# Designing a minibinder against [ribosomal protein bS18]-alanine N-acetyltransferase

The target is [ribosomal protein bS18]-alanine N-acetyltransferase from Lactobacillales.

Target sequence: MIVTKENYEPLELAGKLYEVAEKSYLHGSPWNQKQFQEDLVNPYSQYLIWLEETKIIGFIAFHQIFDEIEVMHVVVLPAYQGGKIGYALFLQLNQQAKKAEIRQIFLEVRQSNKVARHLYEKSGFEVIGERENYYQNPVEKAILMVKKR

Starting binder sequence: MTEKQKEISKGYSEFRNIIYLSGDEEKLKKMIEENREKAKGDAEHQGILRIMEFLFRNRDKLHANQ

Structure prediction before any mutation:
Amino acid sequence: MIVTKENYEPLELAGKLYEVAEKSYLHGSPWNQKQFQEDLVNPYSQYLIWLEETKIIGFIAFHQIFDEIEVMHVVVLPAYQGGKIGYALFLQLNQQAKKAEIRQIFLEVRQSNKVARHLYEKSGFEVIGERENYYQNPVEKAILMVKKR
Amino acid sequence: MTEKQKEISKGYSEFRNIIYLSGDEEKLKKMIEENREKAKGDAEHQGILRIMEFLFRNRDKLHANQ
């Protein structure tokens, strides 16, 4: 079942999202709990959250600013990776983007994260560039991808 | 989109591009200050200002799925 941030108190949700991200990113969560909390109260920030019962299995965090979307996180718990959860979340994002007449959806990903890049390519994203030394801990190139509508 | 929203979107896109290029910190700070003036009594600019400040503070940790 997919829910949004409006189903939660921001402090409670920030803790849950941080725990999922910490377990799911290879190098731990790029955001700490306070950063999730700060993002959750922003009126342009949106979250699509995959629930199984009360457990958050994965989520997409994104900013929707008028006719553009920037994806900030795509996270699925390791035990559920390789399934259809990530793709289903992107399908829901695409449906919302279509309804909102979004012009493009933009994201960045570590060059080495081939699983995520494959998911994005299957979801209709195309590589449009790269940024040297963008990521830290460790330093790594970012691949810039866009899905145009 | 209204003309106001188009102007905000254009300004935000420029800011975001500088963030991703790890470019001019002084230009980023200047753009935030300019938006701070526009945000006085304006909810749309206030929302954009909060995102700009968030991105600036976290510019070395911004990404979908590392």

Every structure and binding verdict here comes from computation, not from experiment.

## Trial 1: Y12M/G47A

Q: Is the Y12M/G47A variant worth pursuing for binding?

A: Yes, it is predicted to bind far better than the start and becomes the parent, the design on which further mutations are made. In binder helix 3, Gly47 hardly reaches the target, whereas Ala47 rests against target Pro43 and Tyr44 and makes a backbone hydrogen bond to Asn42. In helix 1, Met12 keeps the tyrosine's contact with target Ile65 but loses its hydrogen bond to Glu70. Alanine plausibly fills a gap and steadies the helix, though the trial does not separate the mutations.

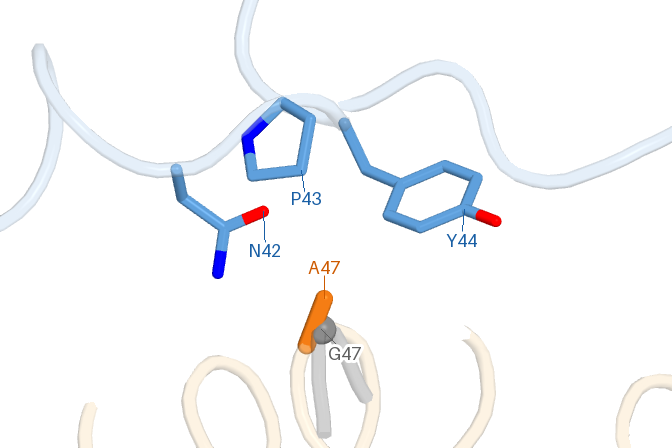
G47A beside target Asn42, Pro43 and Tyr44, with the old side chain gray, the new one orange and target residues blue. Only one of the repeated predictions is pictured each time, with dashes for its possible hydrogen bonds; some don't hold up in repeat predictions, and the text doesn't count them.

## Trial 2: S22R/L55P

Q: Rate S22R/L55P: helps, hurts, or neutral?

A: It hurts predicted binding badly, so the parent stays. Binder Ser22 has no lasting target contact, and Leu55 only grazes target His63, Glu70 and Met72. The variant cannot be placed reliably on the target. A likely reason is that proline, lacking a backbone amide hydrogen, disrupts helix 3.

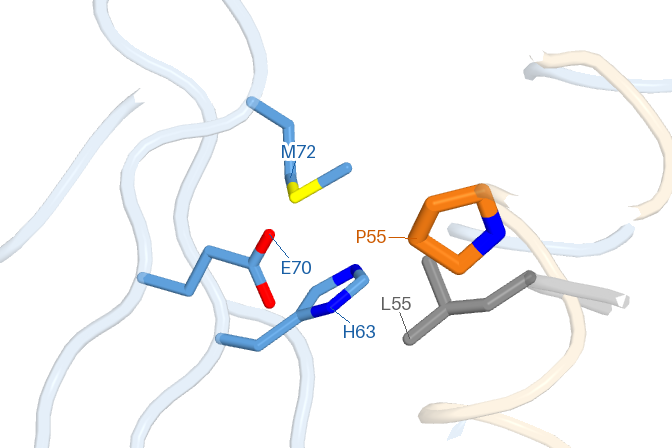
L55P with target His63, Glu70 and Met72.

## Trial 3: Q5H/D60E

Q: Briefly, what does Q5H/D60E do to binding?

A: It has essentially no predicted effect, and the parent is kept. In helix 1, His5 lies against target Phe66 as glutamine does, while loop residue Glu60, like aspartate, only skims target Tyr134 and Gln136. Elsewhere, binder Met1 slips off target Phe66 and binder Glu44 off target Tyr44, without evident cost.

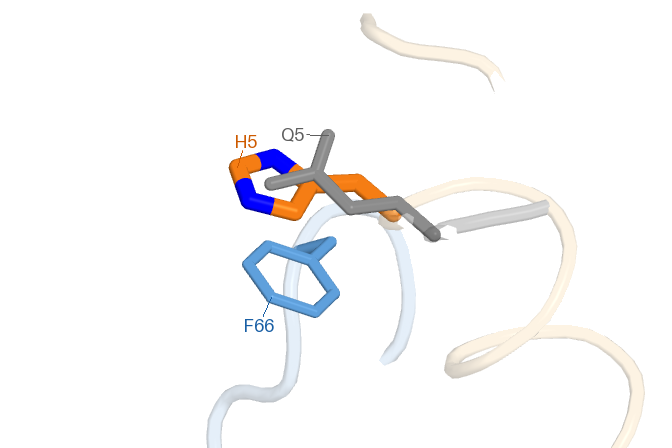
Q5H with target Phe66.

## Trial 4: I48E/F54N

Q: Does I48E/F54N compromise binding relative to the parent?

A: Yes, predicted binding falls sharply, and the pair is dropped. In the parent's helix 3, Ile48 nestles among target Tyr44, Ile65 and Phe66, and Phe54 covers target Trp31, Gln35 and Glu38. The variant has no dependable bound structure. Polar replacements probably forfeit the benefit of burying these hydrophobic side chains.

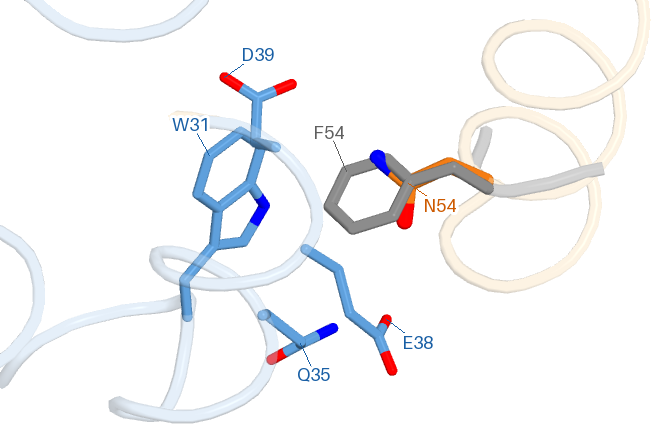
F54N with target Trp31, Gln35, Glu38 and Asp39.

## Trial 5: M12Q/L21N

Q: Is M12Q/L21N worth pursuing?

A: No, it is predicted to bind worse, and the parent stands. Gln12 still meets target Ile65, but an amide is presumably a poorer partner for it than methionine. Further along helix 1, Leu21 leans on target Leu144, whereas Asn21 merely brushes Arg131. Either loss of hydrophobic character could be responsible.

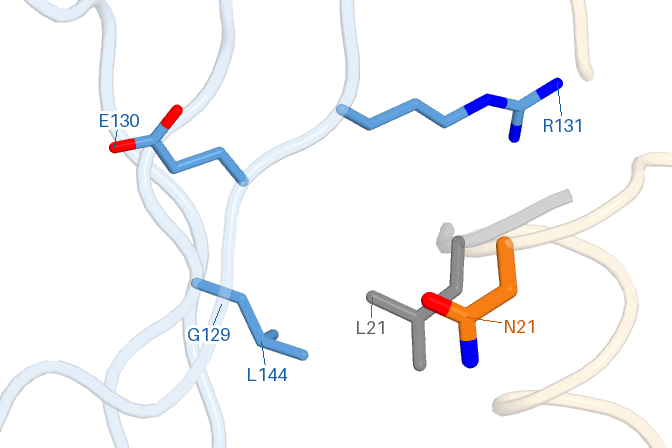
L21N with target Arg131 and Leu144.

## Trial 6: I19V/R59Y

Q: Does I19V/R59Y help, hurt, or make no difference?

A: It hurts computed binding and is set aside. Val19 in helix 1 keeps isoleucine's backbone hydrogen bond to target Arg131, and binder loop position 59 trades a glancing contact with target Tyr134 for one with Arg131. These contacts explain little, although binder Ile51 and His63 also lose their packing against target Tyr44 and Tyr135, respectively.

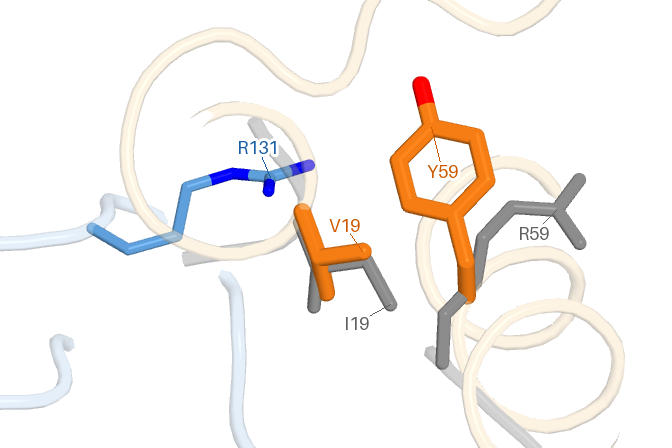
I19V/R59Y with target Arg131.

## Trial 7: I19M/Y20T

Q: In short, how does I19M/Y20T affect binding?

A: Predicted binding is about the same, so the parent remains. Both new helix 1 residues make backbone hydrogen bonds to target Arg131, as Ile19 does. Thr20 gives up the tyrosine's hydrogen bond to target Glu70 and its packing against Glu70, Glu108 and Tyr134. Tyrosine may therefore gain little from this acidic patch, unless Met19 compensates.

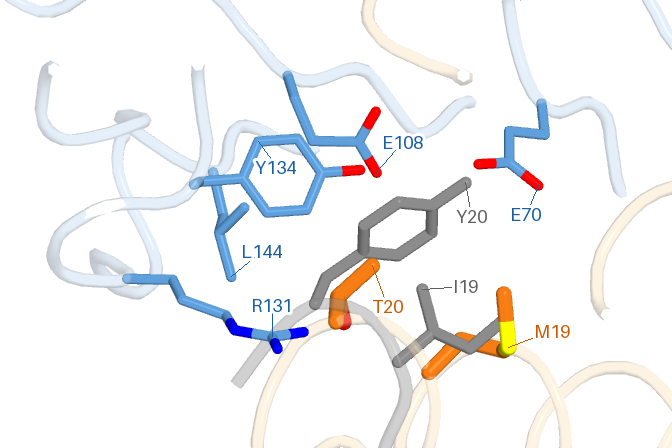
I19M/Y20T with target Glu70, Glu108, Arg131 and Tyr134.

## Trial 8: S9K/N65S

Q: Does S9K/N65S weaken binding compared with the parent?

A: Yes, modelled binding is weaker, and neither mutation is kept. Ser9 in helix 1 scarcely meets the target, while Lys9 lies along target Phe66 and forms salt bridges with Asp67 and Glu68. In the binder's tail, Ser65 is as loosely engaged as asparagine. The contacts do not explain the decline, and show that added salt bridges guarantee nothing.

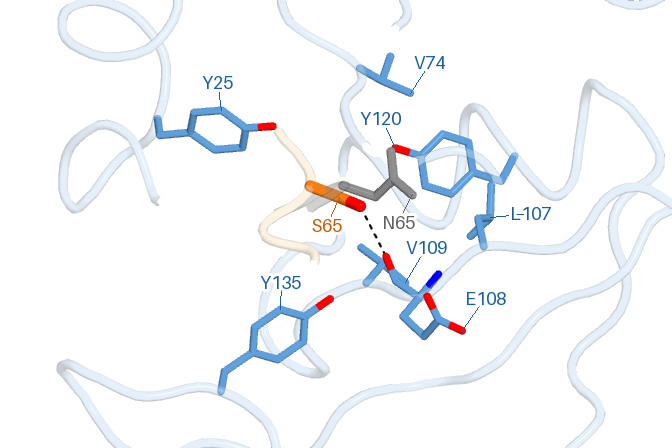
N65S with target Tyr25, Val74, Glu108 and Tyr120.

## Trial 9: N58S/Q66A

Q: Is the N58S/Q66A variant worth taking forward?

A: Not for binding, which is predicted to be about unchanged, so the parent stays. Ser58 in helix 3 preserves asparagine's hydrogen bond to target Gln35. At the binder's end, Ala66 loses glutamine's contact with target Tyr25 and its backbone hydrogen bond to Asn113, suggesting that these are dispensable.

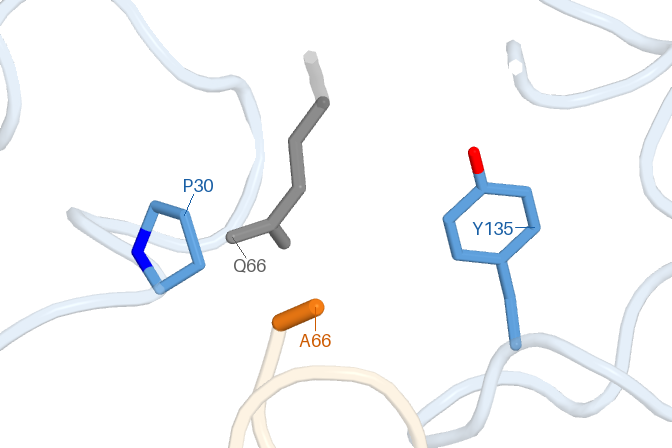
Q66A with target Pro30 and Tyr135, the old binder laid onto the new pose.

## Trial 10: Y20R/R50Q

Q: Rate Y20R/R50Q: helpful, harmful, or neutral?

A: Helpful: it is predicted to bind better and becomes the parent. Where binder Tyr20 offers a hydrogen bond to target Glu70, Arg20 forms salt bridges with Glu70 and Glu108 and stretches across Phe106 and Leu144. In helix 3, Arg50 only grazes target Asn42, whereas Gln50 hydrogen-bonds to it and to the backbone of target Glu38. Charge matching and better polar pairing may both contribute.

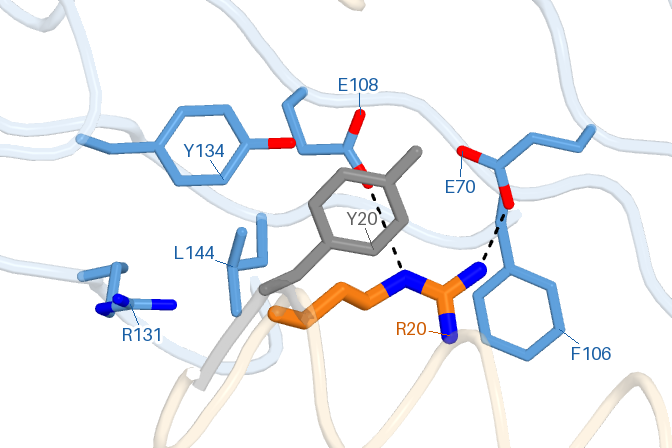
Y20R with target Glu70, Phe106, Glu108 and Leu144.

## Trial 11: I48E/F54Y

Q: Briefly, what does I48E/F54Y mean for binding?

A: It impairs predicted binding and is discarded. Binder Glu48 loses isoleucine's hold on target Tyr44 and Ile65. Binder Tyr54 leaves phenylalanine's place against target Trp31, Gln35 and Glu38 and hydrogen-bonds to Asn42, and the binder shifts. As in trial 4, a charge seems ill suited to position 48, but position 54 changes both times.

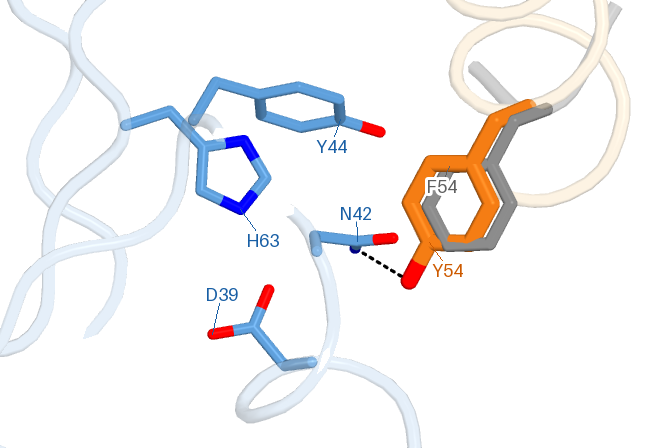
F54Y with target Asp39, Asn42, Tyr44 and His63, the old binder laid onto the new pose.

## Trial 12: I51V/L62P

Q: Does I51V/L62P compromise binding?

A: Yes, it is expected to bind worse, so the parent holds. Ile51 in helix 3 spans target Asn42, Tyr44 and His63, but the shorter valine reaches only Tyr44. In the binder's tail, Pro62 meets target Tyr134 and Tyr135 instead of leucine's partner, Met72. Lost reach or a stiffer tail could account for this.

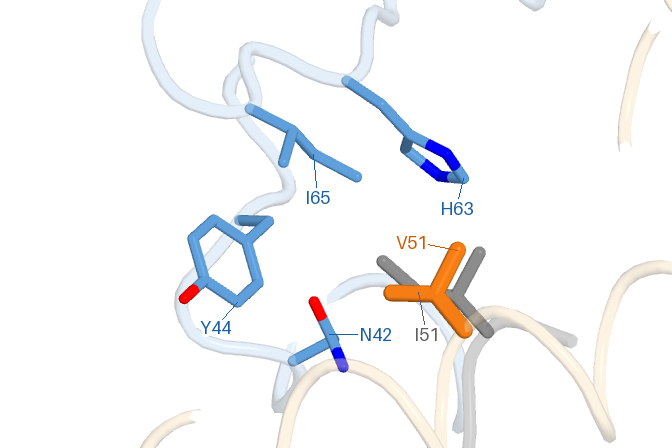
I51V with target Asn42, Tyr44, His63 and Ile65.

## Trial 13: Q5L/G23Y

Q: Is Q5L/G23Y worth pursuing for binding?

A: No, its predicted binding is worse, and it is left behind. Binder Leu5 touches target Phe66 as glutamine does, and loop residue Tyr23, like glycine, hardly engages target Arg131. Around Phe66, binder Thr2, Lys6 and Ser9 replace Met1 and Ile8. This rearrangement of helix 1 and its lead-in may fit less well.

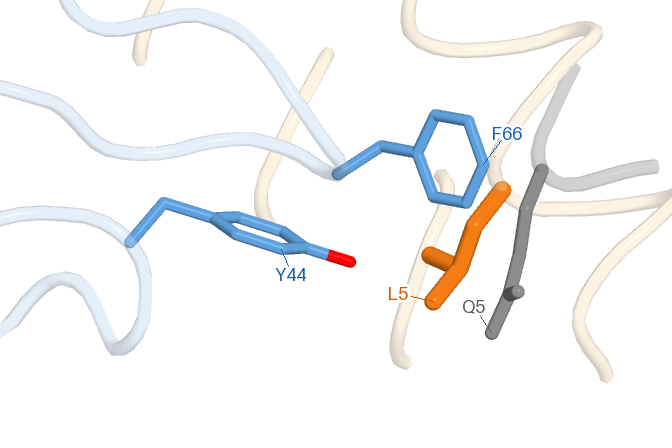
Q5L with target Tyr44 and Phe66.

## Trial 14: S9Q/N65W

Q: Does S9Q/N65W help, hurt, or do neither?

A: It hurts modelled binding, and the parent is retained. Binder Gln9 exchanges serine's hydrogen bond to target Asp67 for contact with Glu68. Binder Trp65 settles against target Ser29 and Pro30, abandoning asparagine's contacts with Asn113 and Tyr120. Either larger side chain may be awkward to accommodate.

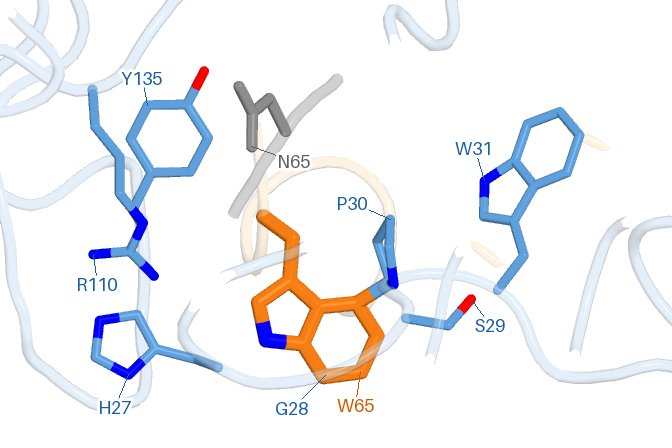
N65W with target Ser29, Pro30 and Trp31, the old binder laid onto the new pose.

## Trial 15: R20H/H63W

Q: In brief, how does R20H/H63W change binding?

A: Hardly at all in the prediction, so the parent stays. Binder His20 replaces arginine's salt bridges to target Glu70 and Glu108 with hydrogen bonds. In the tail, Trp63 stays near histidine's partners, target Tyr134 and Tyr135, and also reaches Met72 and Glu108. The binder shifts, and its Arg16 gains salt bridges to target Glu68 and Glu70, so gains may offset losses.

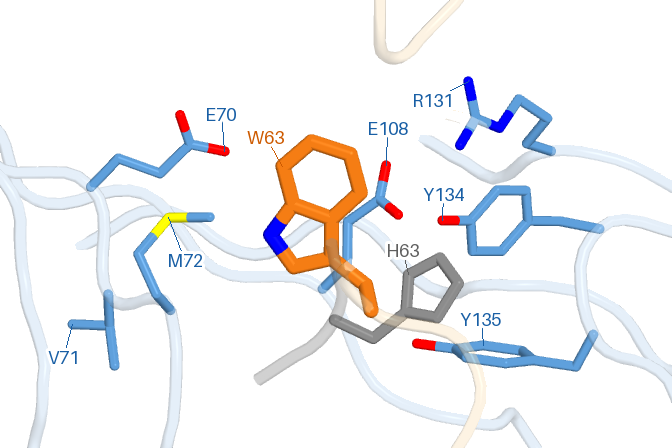
H63W with target Met72, Glu108, Tyr134 and Tyr135.

## Trial 16: S9K/A47G

Q: Does S9K/A47G compromise binding relative to the parent?

A: Yes, predicted binding is far worse, and the pair is dropped. Binder Lys9 trades serine's hydrogen bond to target Asp67 for salt bridges with Asp67 and Glu68. Binder Gly47 keeps the backbone hydrogen bond to target Asn42 but loses alanine's packing against Pro43 and Tyr44. Together with trial 1, this suggests that the methyl group matters, although Lys9 also features in the decline in trial 8.

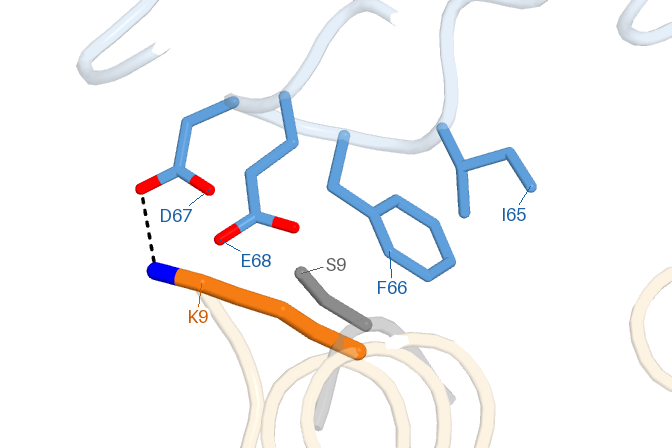
S9K with target Phe66, Asp67 and Glu68.

## Trial 17: M12Y/I19L

Q: Is the M12Y/I19L variant worth pursuing?

A: Yes, it is predicted to bind better and becomes the parent. In helix 1, Tyr12 covers target Ile65 as methionine does, and Leu19 retains the backbone hydrogen bond to target Arg131. These similar contacts leave the gain unexplained. Leucine's greater helix preference might help, as might the salt bridge that binder Arg16 regains with target Glu70.

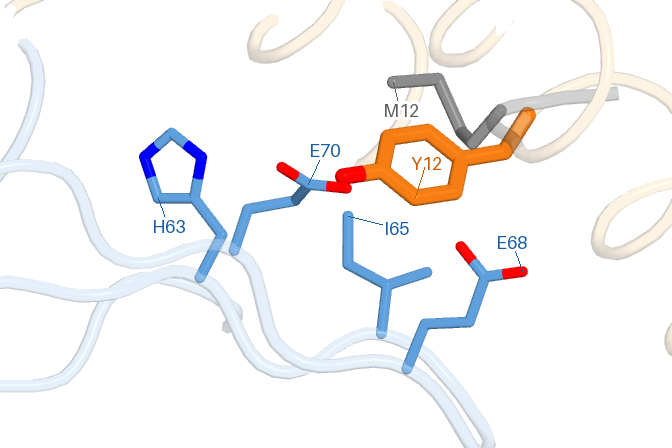
M12Y with target His63, Ile65, Glu68 and Glu70.

## Trial 18: N65D/Q66I

Q: Rate N65D/Q66I: helps, hurts, or neutral?

A: It is neutral for predicted binding and is not carried forward. Unlike the loosely held asparagine, binder Asp65 forms a salt bridge with target Arg110 and a hydrogen bond to Asn113. Binder Ile66 meets target Val74 and Ala116 instead of glutamine's partner, Tyr25. Pinning down a flexible tail may cost as much as these contacts return.

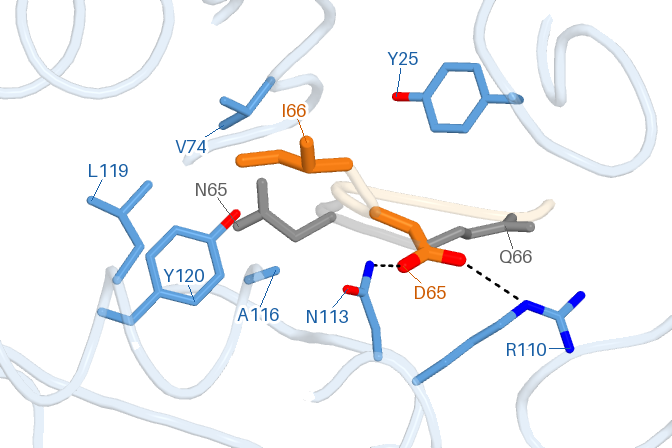
N65D/Q66I with target Tyr25, Val74, Arg110 and Asn113, the old binder laid onto the new pose.

## Trial 19: Y12M/I48K

Q: Briefly, what does Y12M/I48K do to binding?

A: It impairs computed binding, so the parent stands. Binder Met12 keeps tyrosine's contact with target Ile65, but Lys48 only skims target Tyr44, where isoleucine fits against Tyr44, Ile65 and Phe66. This hydrophobic patch appears to disfavor either charge, though losing Tyr12 may contribute.

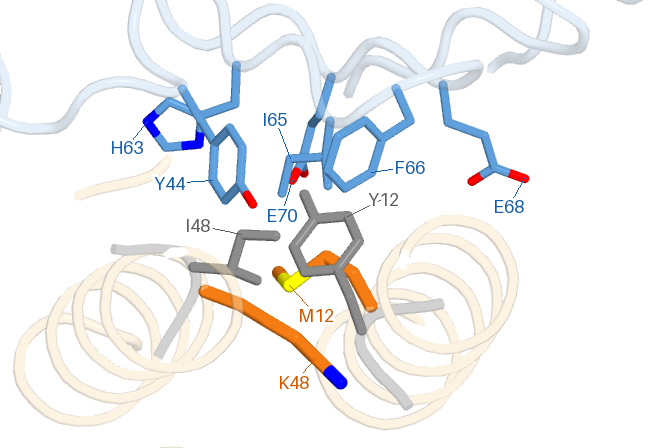
Y12M/I48K with target Tyr44, Ile65 and Phe66.

## The best design: I19L/Y20R/G47A/R50Q

The best design comes from trial 17. It is predicted to bind far better than the start, with a confidently modelled interface. Binder position 12 is back to its original tyrosine.

Final sequence: MTEKQKEISKGYSEFRNILRLSGDEEKLKKMIEENREKAKGDAEHQAILQIMEFLFRNRDKLHANQ

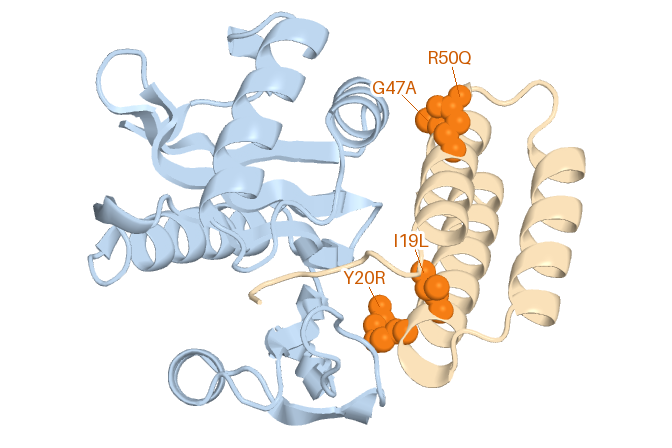
The final complex, with the target pale blue, the binder pale orange and side chains that differ from the start as orange spheres.

## What this target wants from a binder

The predictions favor hydrophobic cover for target Pro43, Tyr44, Ile65 and Phe66. The binder supplies it with a small Ala47, branched Ile8, Ile48 and Ile51, and aromatic Tyr12. Further along helix 3, they favor binder Phe54 against target Trp31 and binder Leu55 against target His63 and Met72.

They also favor positive charge at binder positions 16 and 20, facing the acidic patch around target Glu70, although threonine and histidine at 20 each appear in neutral variants. The preferred design has leucine at 19, glutamine at 50, a small serine at 9, and a hydrogen-bonding residue at 58 for target Gln35.

The predictions argue against glycine at binder position 47, charge at 48, a shorter side chain at 51, added polarity at 12, 21 or 54 of the kinds tried, lysine or glutamine at 9, and proline within helix 3. Extra tail contacts bring no predicted gain. Because every trial pairs mutations, these preferences for single positions remain inferences.